# Designing a minibinder against a YdeI/OmpD-associated family protein

The target was a YdeI/OmpD-associated family protein from Actinomycetes, and the sequence used may represent just one domain of it.

Target sequence: VAVARESGMWTLMDDVEDCVVPDDLAAAFDRFPGARDHWESWSASAQKLILTWIVLAKRPETRATRVTTTAEKAARGEKSQ

The starting design was a helical minibinder of 76 residues.

Starting sequence: MSLEEKAERQYEIYKELAKKYDSPEIKYMLELVADTFKDMIEIIKKKGEKVNKEALENAMRTLNEMVMEVIEEEED

A model of the two together, with the target as the first chain:
């Protein structure tokens, strides 16, 4: 049970496939005005790519940097990520 | 090489690279990167001379750096 469900990566990838924005990214969008609106205008593929990149971070500080970078670039209106 | 040709080449490289990994997570990411280049190709075809070349080149470089960072972490 724990081993089969320890594949928490599978659960995270299901959330990525549904373009679910994790709490830390959502908070970052609030810190950078306009970021959420631009993010929502991106294709599902672009959103999934960025979410996968964030999820694959092994260290918390790496993840935090990826989250902040995503929100900052979205606020600047950069379309390709 | 034209911007469109660069994007087409990157698309093929990442499609091929995805085949070389067994990790489902890495394959998924590489396939998404390839799909992003495919989207870029369509943008370039649609906008032609009006495309923002600098932004697309920066995006291509950023995508490549993202992939290399993830791959290097995986090998630690």
């Amino acid at each position: 049970v724990a081993v089969a469900r320890e594949s928490g990566m599978w659960t995270l990838m299901d959330d990525v496939e549904d373009c679910v924005v994790p709490d830390d990214l959502a908070a970052a969008f609030d810190r950078f005005p306009g970021a959420r609106d631009h993010w929502e205008s991106w294709s599902a593929s672009a959103q999934k790519l960025i979410l996968t990149w964030i999820v694959l971070a092994k260290r918390p500080e790496t993840r935090a940097t990826r989250v902040t970078t995503t929100a900052e670039k979205a606020a600047r209106g950069e379309k390709s990520q | 090489m034209s911007l469109e040709e660069k994007a087409e080449r990157q698309y093929e490289i990442y499609k091929e690279l995805a085949k070389k990994y067994d990790s489902p997570e890495i394959k998924y990411m590489l396939e998404l990167v390839a799909d992003t280049f495919k989207d870029m190709i369509e943008i370039i075809k649609k906008k032609g001379e009006k495309v923002n070349k600098e932004a697309l080149e920066n995006a291509m470089r950023t995508l490549n750096e993202m992939v290399m960072e993830v791959i290097e972490e995986e090998e630690d």

The site on the target was mostly helical, taking in parts of the stretch from M9 to E17 and the helix running through S45 to L56, along with R66, K73 and nearby loops. All structures and changes in binding described here were computed, and none was checked by experiment.

Each trial mutated the baseline, meaning the best design up to that point, and was compared with it. Mutations always refer to the binder.

## Trial 1: L63V/V70K

L63V/V70K was predicted to bind worse than the starting design. The mutations shortened one hydrophobic side chain on helix 3 and replaced another with a charged one. Neither design had a reliable placement on the target, so contacts could not explain the difference. The starting design remained the baseline.

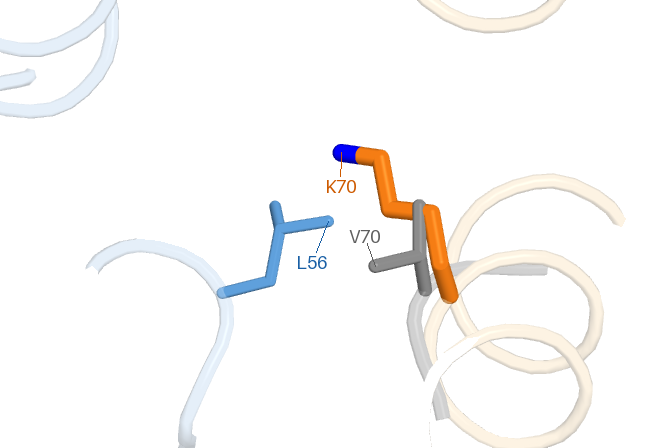
V70K near target L56, with the old binder laid onto the new pose; in the close-ups, the old side chain is gray, the new one orange and target residues blue. Only one of the repeated predictions is pictured each time, with dashes for its possible hydrogen bonds; a bond that most other predictions lack is treated as absent in the text.

## Trial 2: L32Y/M66W

With L32Y/M66W, the design was predicted to bind worse. Aromatic rings replaced slimmer side chains on helices 2 and 3. Such rings can bury a large surface if there is room for them, but the binder still found no dependable position, and the pair was dropped.

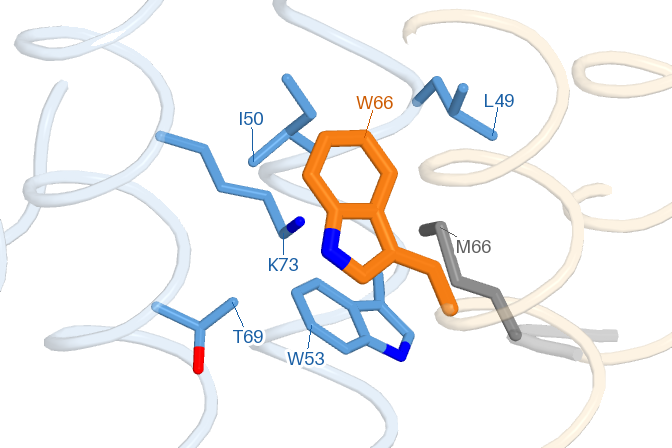
M66W with target L49, I50, W53, T69 and K73.

## Trial 3: L56F/E73K

The L56F/E73K variant was predicted to bind worse. On helix 3, it enlarged a hydrophobic residue and reversed a negative charge. Docking remained uncertain, leaving no way to trace the result to either mutation, and neither was kept.

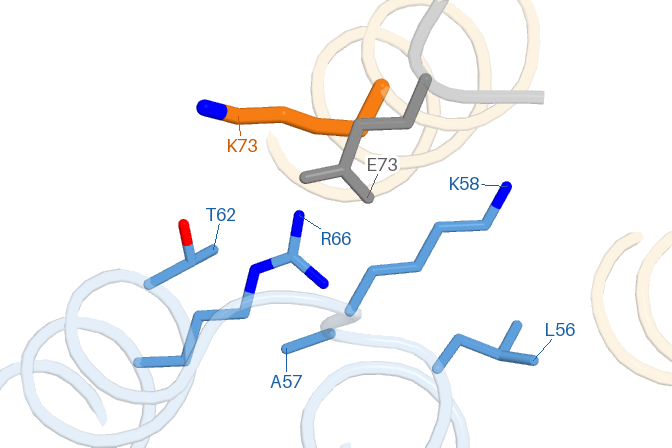
E73K with target L56, A57, K58, T62 and R66.

## Trial 4: L32Q/E69M

L32Q/E69M gave a design that was predicted to bind worse. Position 32 on helix 2 became polar, while position 69 on helix 3 lost its charge and became hydrophobic. There was no trustworthy interface to interpret, and the baseline stood.

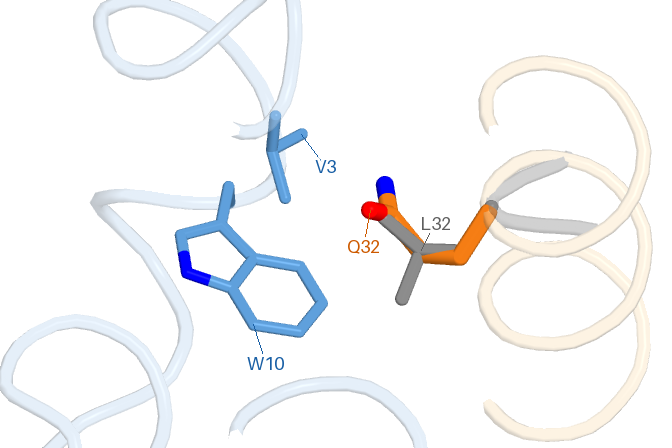
L32Q near target V3 and W10, with the old binder laid onto the new pose.

## Trial 5: Y28N

Carrying Y28N, the binder was predicted to bind worse and the mutation was discarded. Asparagine can form hydrogen bonds, but lacks the reach and flat surface of the helix 2 tyrosine it replaced. With both poses uncertain, no particular contact could be blamed.

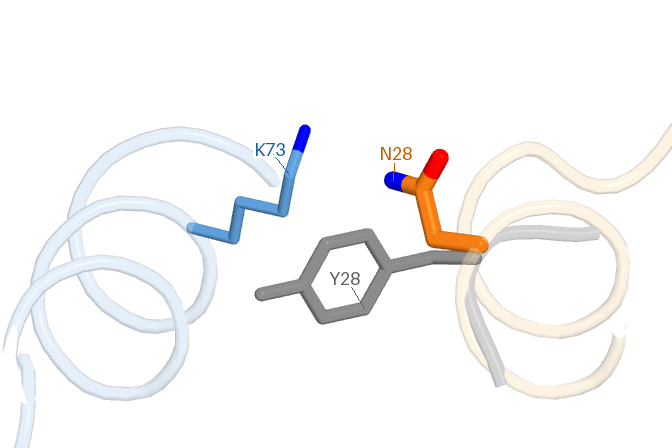
Y28N near target K73, with the old binder laid onto the new pose.

## Trial 6: L32R

The L32R variant was predicted to bind better. The binder now took up a well-defined position, with R32 on helix 2 lying against target K48 and L49.

Arginine next to lysine cannot form a salt bridge. More plausibly, the hydrocarbon stem of the arginine covered the nonpolar parts of these target residues while its charged tip stayed in water. L32R became the baseline.

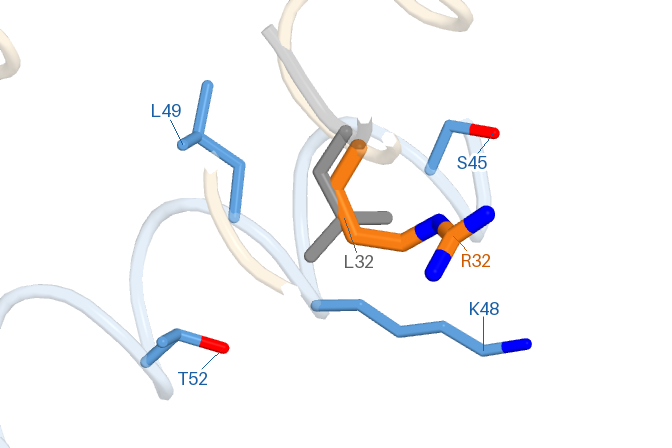
L32R with target S45, K48, L49 and T52.

## Trial 7: Y28F/L63V

Y28F/L63V was predicted to bind much worse, and the defined pose disappeared. In the baseline, binder Y28 on helix 2 lay against target M13, V16, K48 and T52 and hydrogen-bonded to target E17. Binder L63 on helix 3 only grazed target L49.

Phenylalanine retains the ring but lacks the hydroxyl, so losing the bond to target E17 was a plausible cause. The shorter side chain at 63 may also have contributed. Both mutations were dropped.

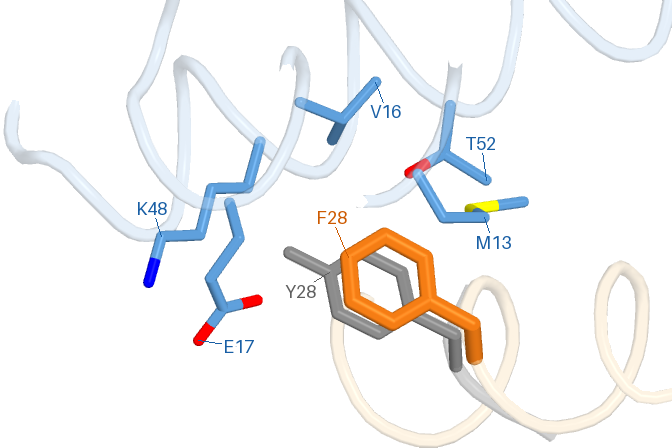
Y28F with target M13, V16, E17, K48 and T52.

## Trial 8: D22Y/D35T

The pair D22Y/D35T was predicted to bind far worse and was not kept. Binder D22, in a loop, had made no consistent contact, and binder D35 on helix 2 had only brushed target S45, yet the variant could no longer be placed reliably.

These sparse contacts did not explain the loss. Removing negative charge near a site rich in lysine may have mattered, as might a disturbance of the binder's loop.

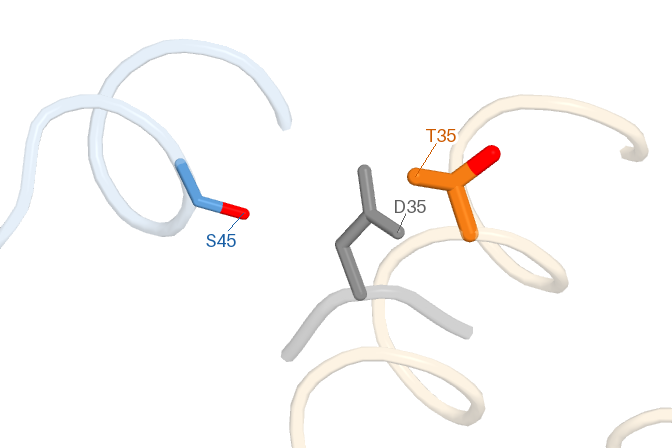
D35T with target S45.

## Trial 9: M29Q/E69D

With M29Q/E69D, the design was predicted to bind much worse and lost its defined pose. Binder M29 on helix 2 had rested against target T52. Binder E69 on helix 3 had formed a hydrogen bond to target W53 and a salt bridge with target R66.

Glutamine put a polar amide into a packing contact, while aspartate kept the charge at 69 but shortened its reach. Either could have been harmful, and the baseline was unchanged.

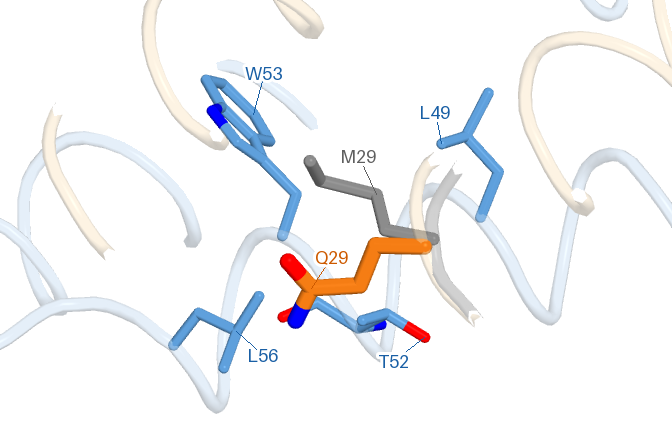
M29Q with target L49, T52, W53 and L56, with the variant laid onto the earlier design's pose.

## Trial 10: M66W/E69W

The M66W/E69W variant was predicted to bind far worse, with no reliable docking. Binder M66 had fitted against target I50 and W53, next to the polar bonds made by binder E69.

Two bulky, rigid rings on neighboring turns of helix 3 may have crowded this surface, and tryptophan at 69 could not replace the salt bridge to target R66. The effects could not be separated, and the pair was set aside.

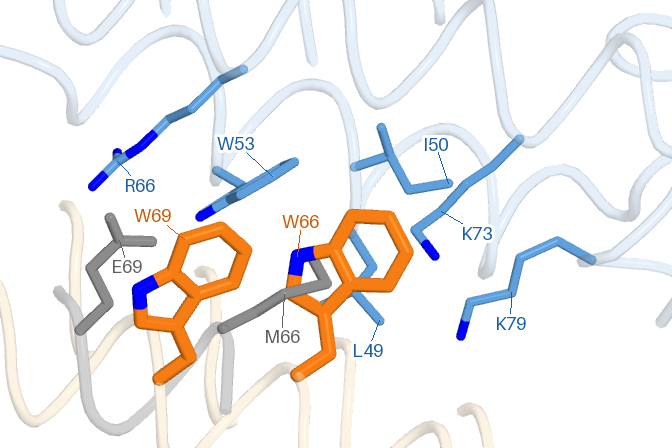
M66W and E69W with target L49, I50, W53, R66, K73 and K79.

## Trial 11: E25H/T36I

E25H/T36I was predicted to bind much worse. Binder E25 had lain against target M9, M13 and L56, while binder T36, farther along helix 2, had lightly touched target S45, A46 and L49. The variant had no dependable pose and was discarded.

A histidine ring may have fitted less well than the flexible glutamate, or isoleucine may have been too large where the helices came close. Neither idea was tested alone.

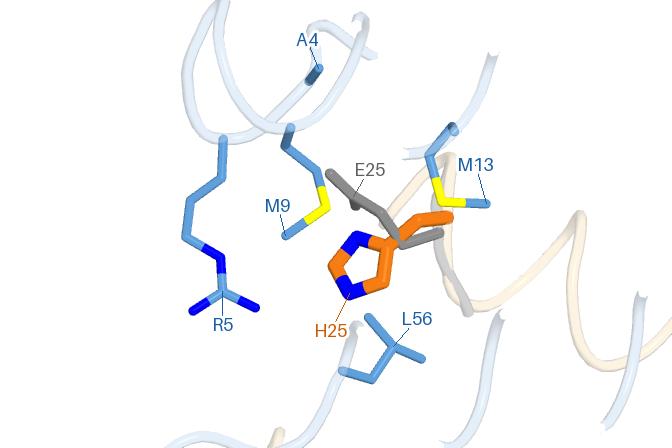
E25H with target A4, R5, M9, M13 and L56, with the variant laid onto the earlier design's pose.

## Trial 12: M29Q

On its own, M29Q was predicted to bind far worse. The contact with target T52 vanished along with the defined pose, showing that this mutation was enough to produce a loss like that in trial 9.

Glutamine is close to methionine in size, which pointed to polarity as the problem: an amide is costly to bury without hydrogen-bonding partners. Methionine stayed.

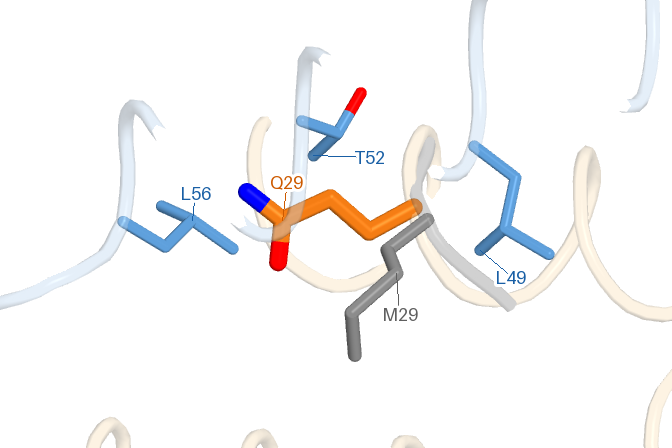
M29Q with target L49, T52 and L56, with the variant laid onto the earlier design's pose.

## Trial 13: D39A

D39A yielded a design that was predicted to bind worse. Binder D39 on helix 2 had hydrogen-bonded to target S43, whereas alanine made no lasting contact.

Elsewhere, binder M29 gained contact with target L56, and binder E73 gained a hydrogen bond to the backbone of target K58. These gains apparently did not make up for losing the polar anchor, so aspartate was retained.

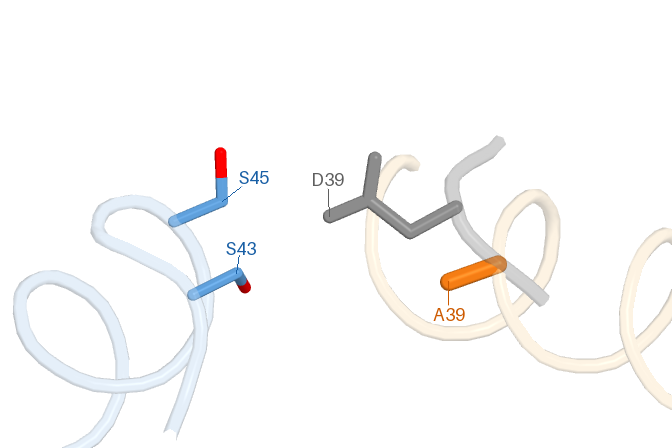
D39A with target S43 and S45.

## Trial 14: K47L/E74Y

Together, K47L/E74Y were predicted to bind better. Position 47 on helix 2 had no regular contact with the target before or after. On helix 3, binder E74 had formed a salt bridge with target K58, which the tyrosine only skimmed. Binder E25 also lost contact with target M13.

The contacts did not account for the gain, though they suggested that this salt bridge was dispensable. Both mutations joined L32R in the baseline.

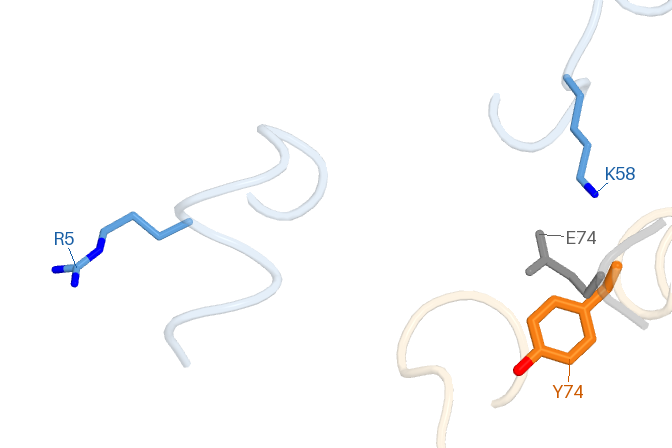
E74Y with target R5 and K58.

## Trial 15: A59S/L63H

The A59S/L63H variant was predicted to bind much better. On helix 3, binder A59 had made no consistent contact, whereas serine lightly touched target K79 and Q81. Histidine at 63 lay against target L49, as leucine had in the current baseline.

Helix 2 also engaged more closely: binder T36 settled against target S45 and L49, and binder D39 gained a hydrogen bond to target S45. The more polar pair may have suited the edge of the interface and let the binder seat better, though neither mutation could be credited alone. Both were carried forward.

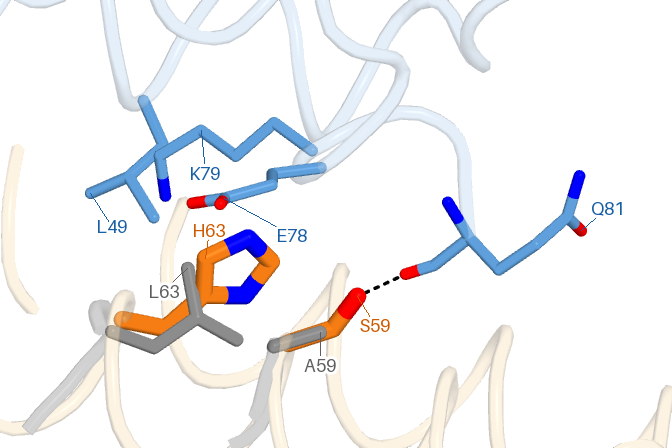
L63H and A59S with target L49, E78, K79 and Q81.

## Trial 16: M29Q/E69D

Applied to the updated baseline, M29Q/E69D was predicted to bind far worse. The binder adopted a different pose, in which position 29 had no stable contact in place of target T52. Binder D69 paired with target K58, replacing the glutamate's bonds to target W53 and R66.

The intervening gains had not made this pair tolerable, and it was dropped. Since M29Q was harmful alone, the cost of E69D itself remained unknown.

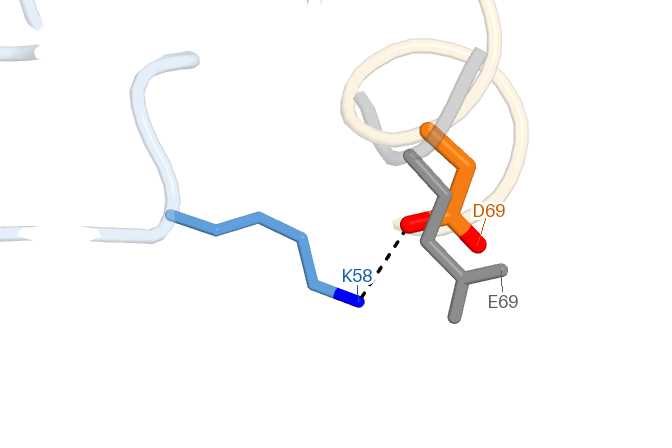
E69D with target K58, with the old binder laid onto the new pose.

## Trial 17: R32L

Restoring leucine with R32L gave a design that was predicted to bind worse. Like arginine, leucine rested against target K48. Binder E25 regained contact with target M13, but binder D39 lost its hydrogen bond to target S45.

Arginine was therefore not essential for a defined pose in this background, but it may have helped align helix 2 for that bond. It was kept.

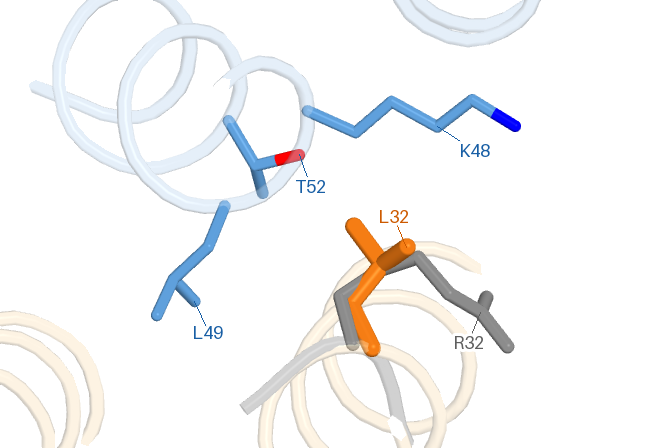
R32L with target K48, L49 and T52.

## Trial 18: V33A

V33A was predicted to bind about as well as the baseline. Both valine and alanine at this helix 2 position met target L49, suggesting that a methyl group was enough for the contact. With no clear gain, valine stayed.

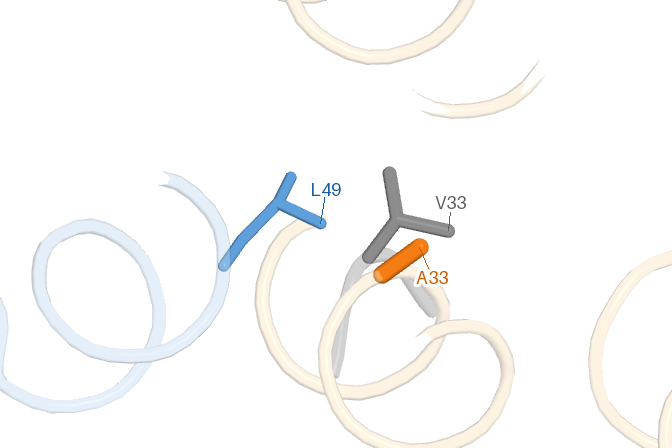
V33A with target L49.

## The final design

The best design came from trial 15 and carried L32R/K47L/A59S/L63H/E74Y. It was predicted to bind much better than the starting design, through a well-defined modelled interface on helices 2 and 3.

Final sequence: MSLEEKAERQYEIYKELAKKYDSPEIKYMLERVADTFKDMIEIIKKLGEKVNKEALENSMRTHNEMVMEVIEEYED

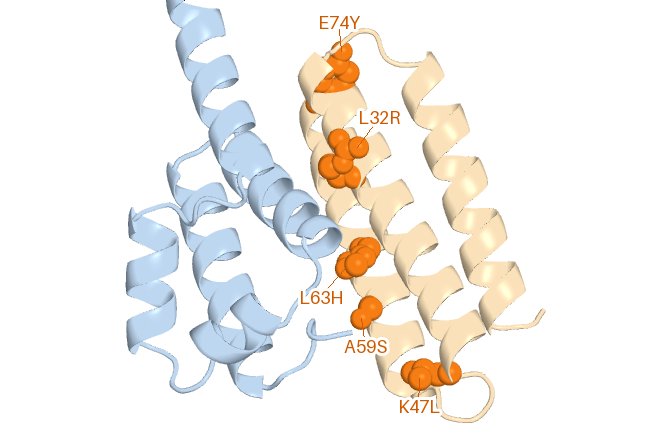
The final complex, with the target in pale blue, the binder in pale orange and side chains that differ from the start as orange spheres.

## What the predictions favored at this site

The predictions favored nonpolar packing along the target helix bearing L49, I50, T52, W53 and L56, supplied by binder M29, V33, T36, H63, M66 and V70. Position 29 preferred methionine to polar glutamine, while a small side chain sufficed at 33. Arginine was preferred to leucine at 32, beside target K48. Binder E25 and Y28 extended the packing to target M9, M13 and V16.

Polar anchors surrounded this core. Binder Y28 bonded to target E17, and binder D39 to target S43 and S45. Binder E69 bonded to target W53 and shared target R66 as a salt-bridge partner with binder E73, which also made backbone hydrogen bonds with target K58. This arrangement suggested keeping tyrosine at 28 and acidic side chains at 39, 69 and 73. Serine at 59 and histidine at 63 were favored as a pair, as were leucine at 47 and tyrosine at 74.

The clearest mutations to avoid were M29Q, D39A, Y28N and the return to leucine at 32, each predicted to bind worse on its own. Tryptophan at 66, valine at 63 and replacements for binder E69 also appeared only in poorer designs, but always alongside another mutation, so the evidence against them was weaker.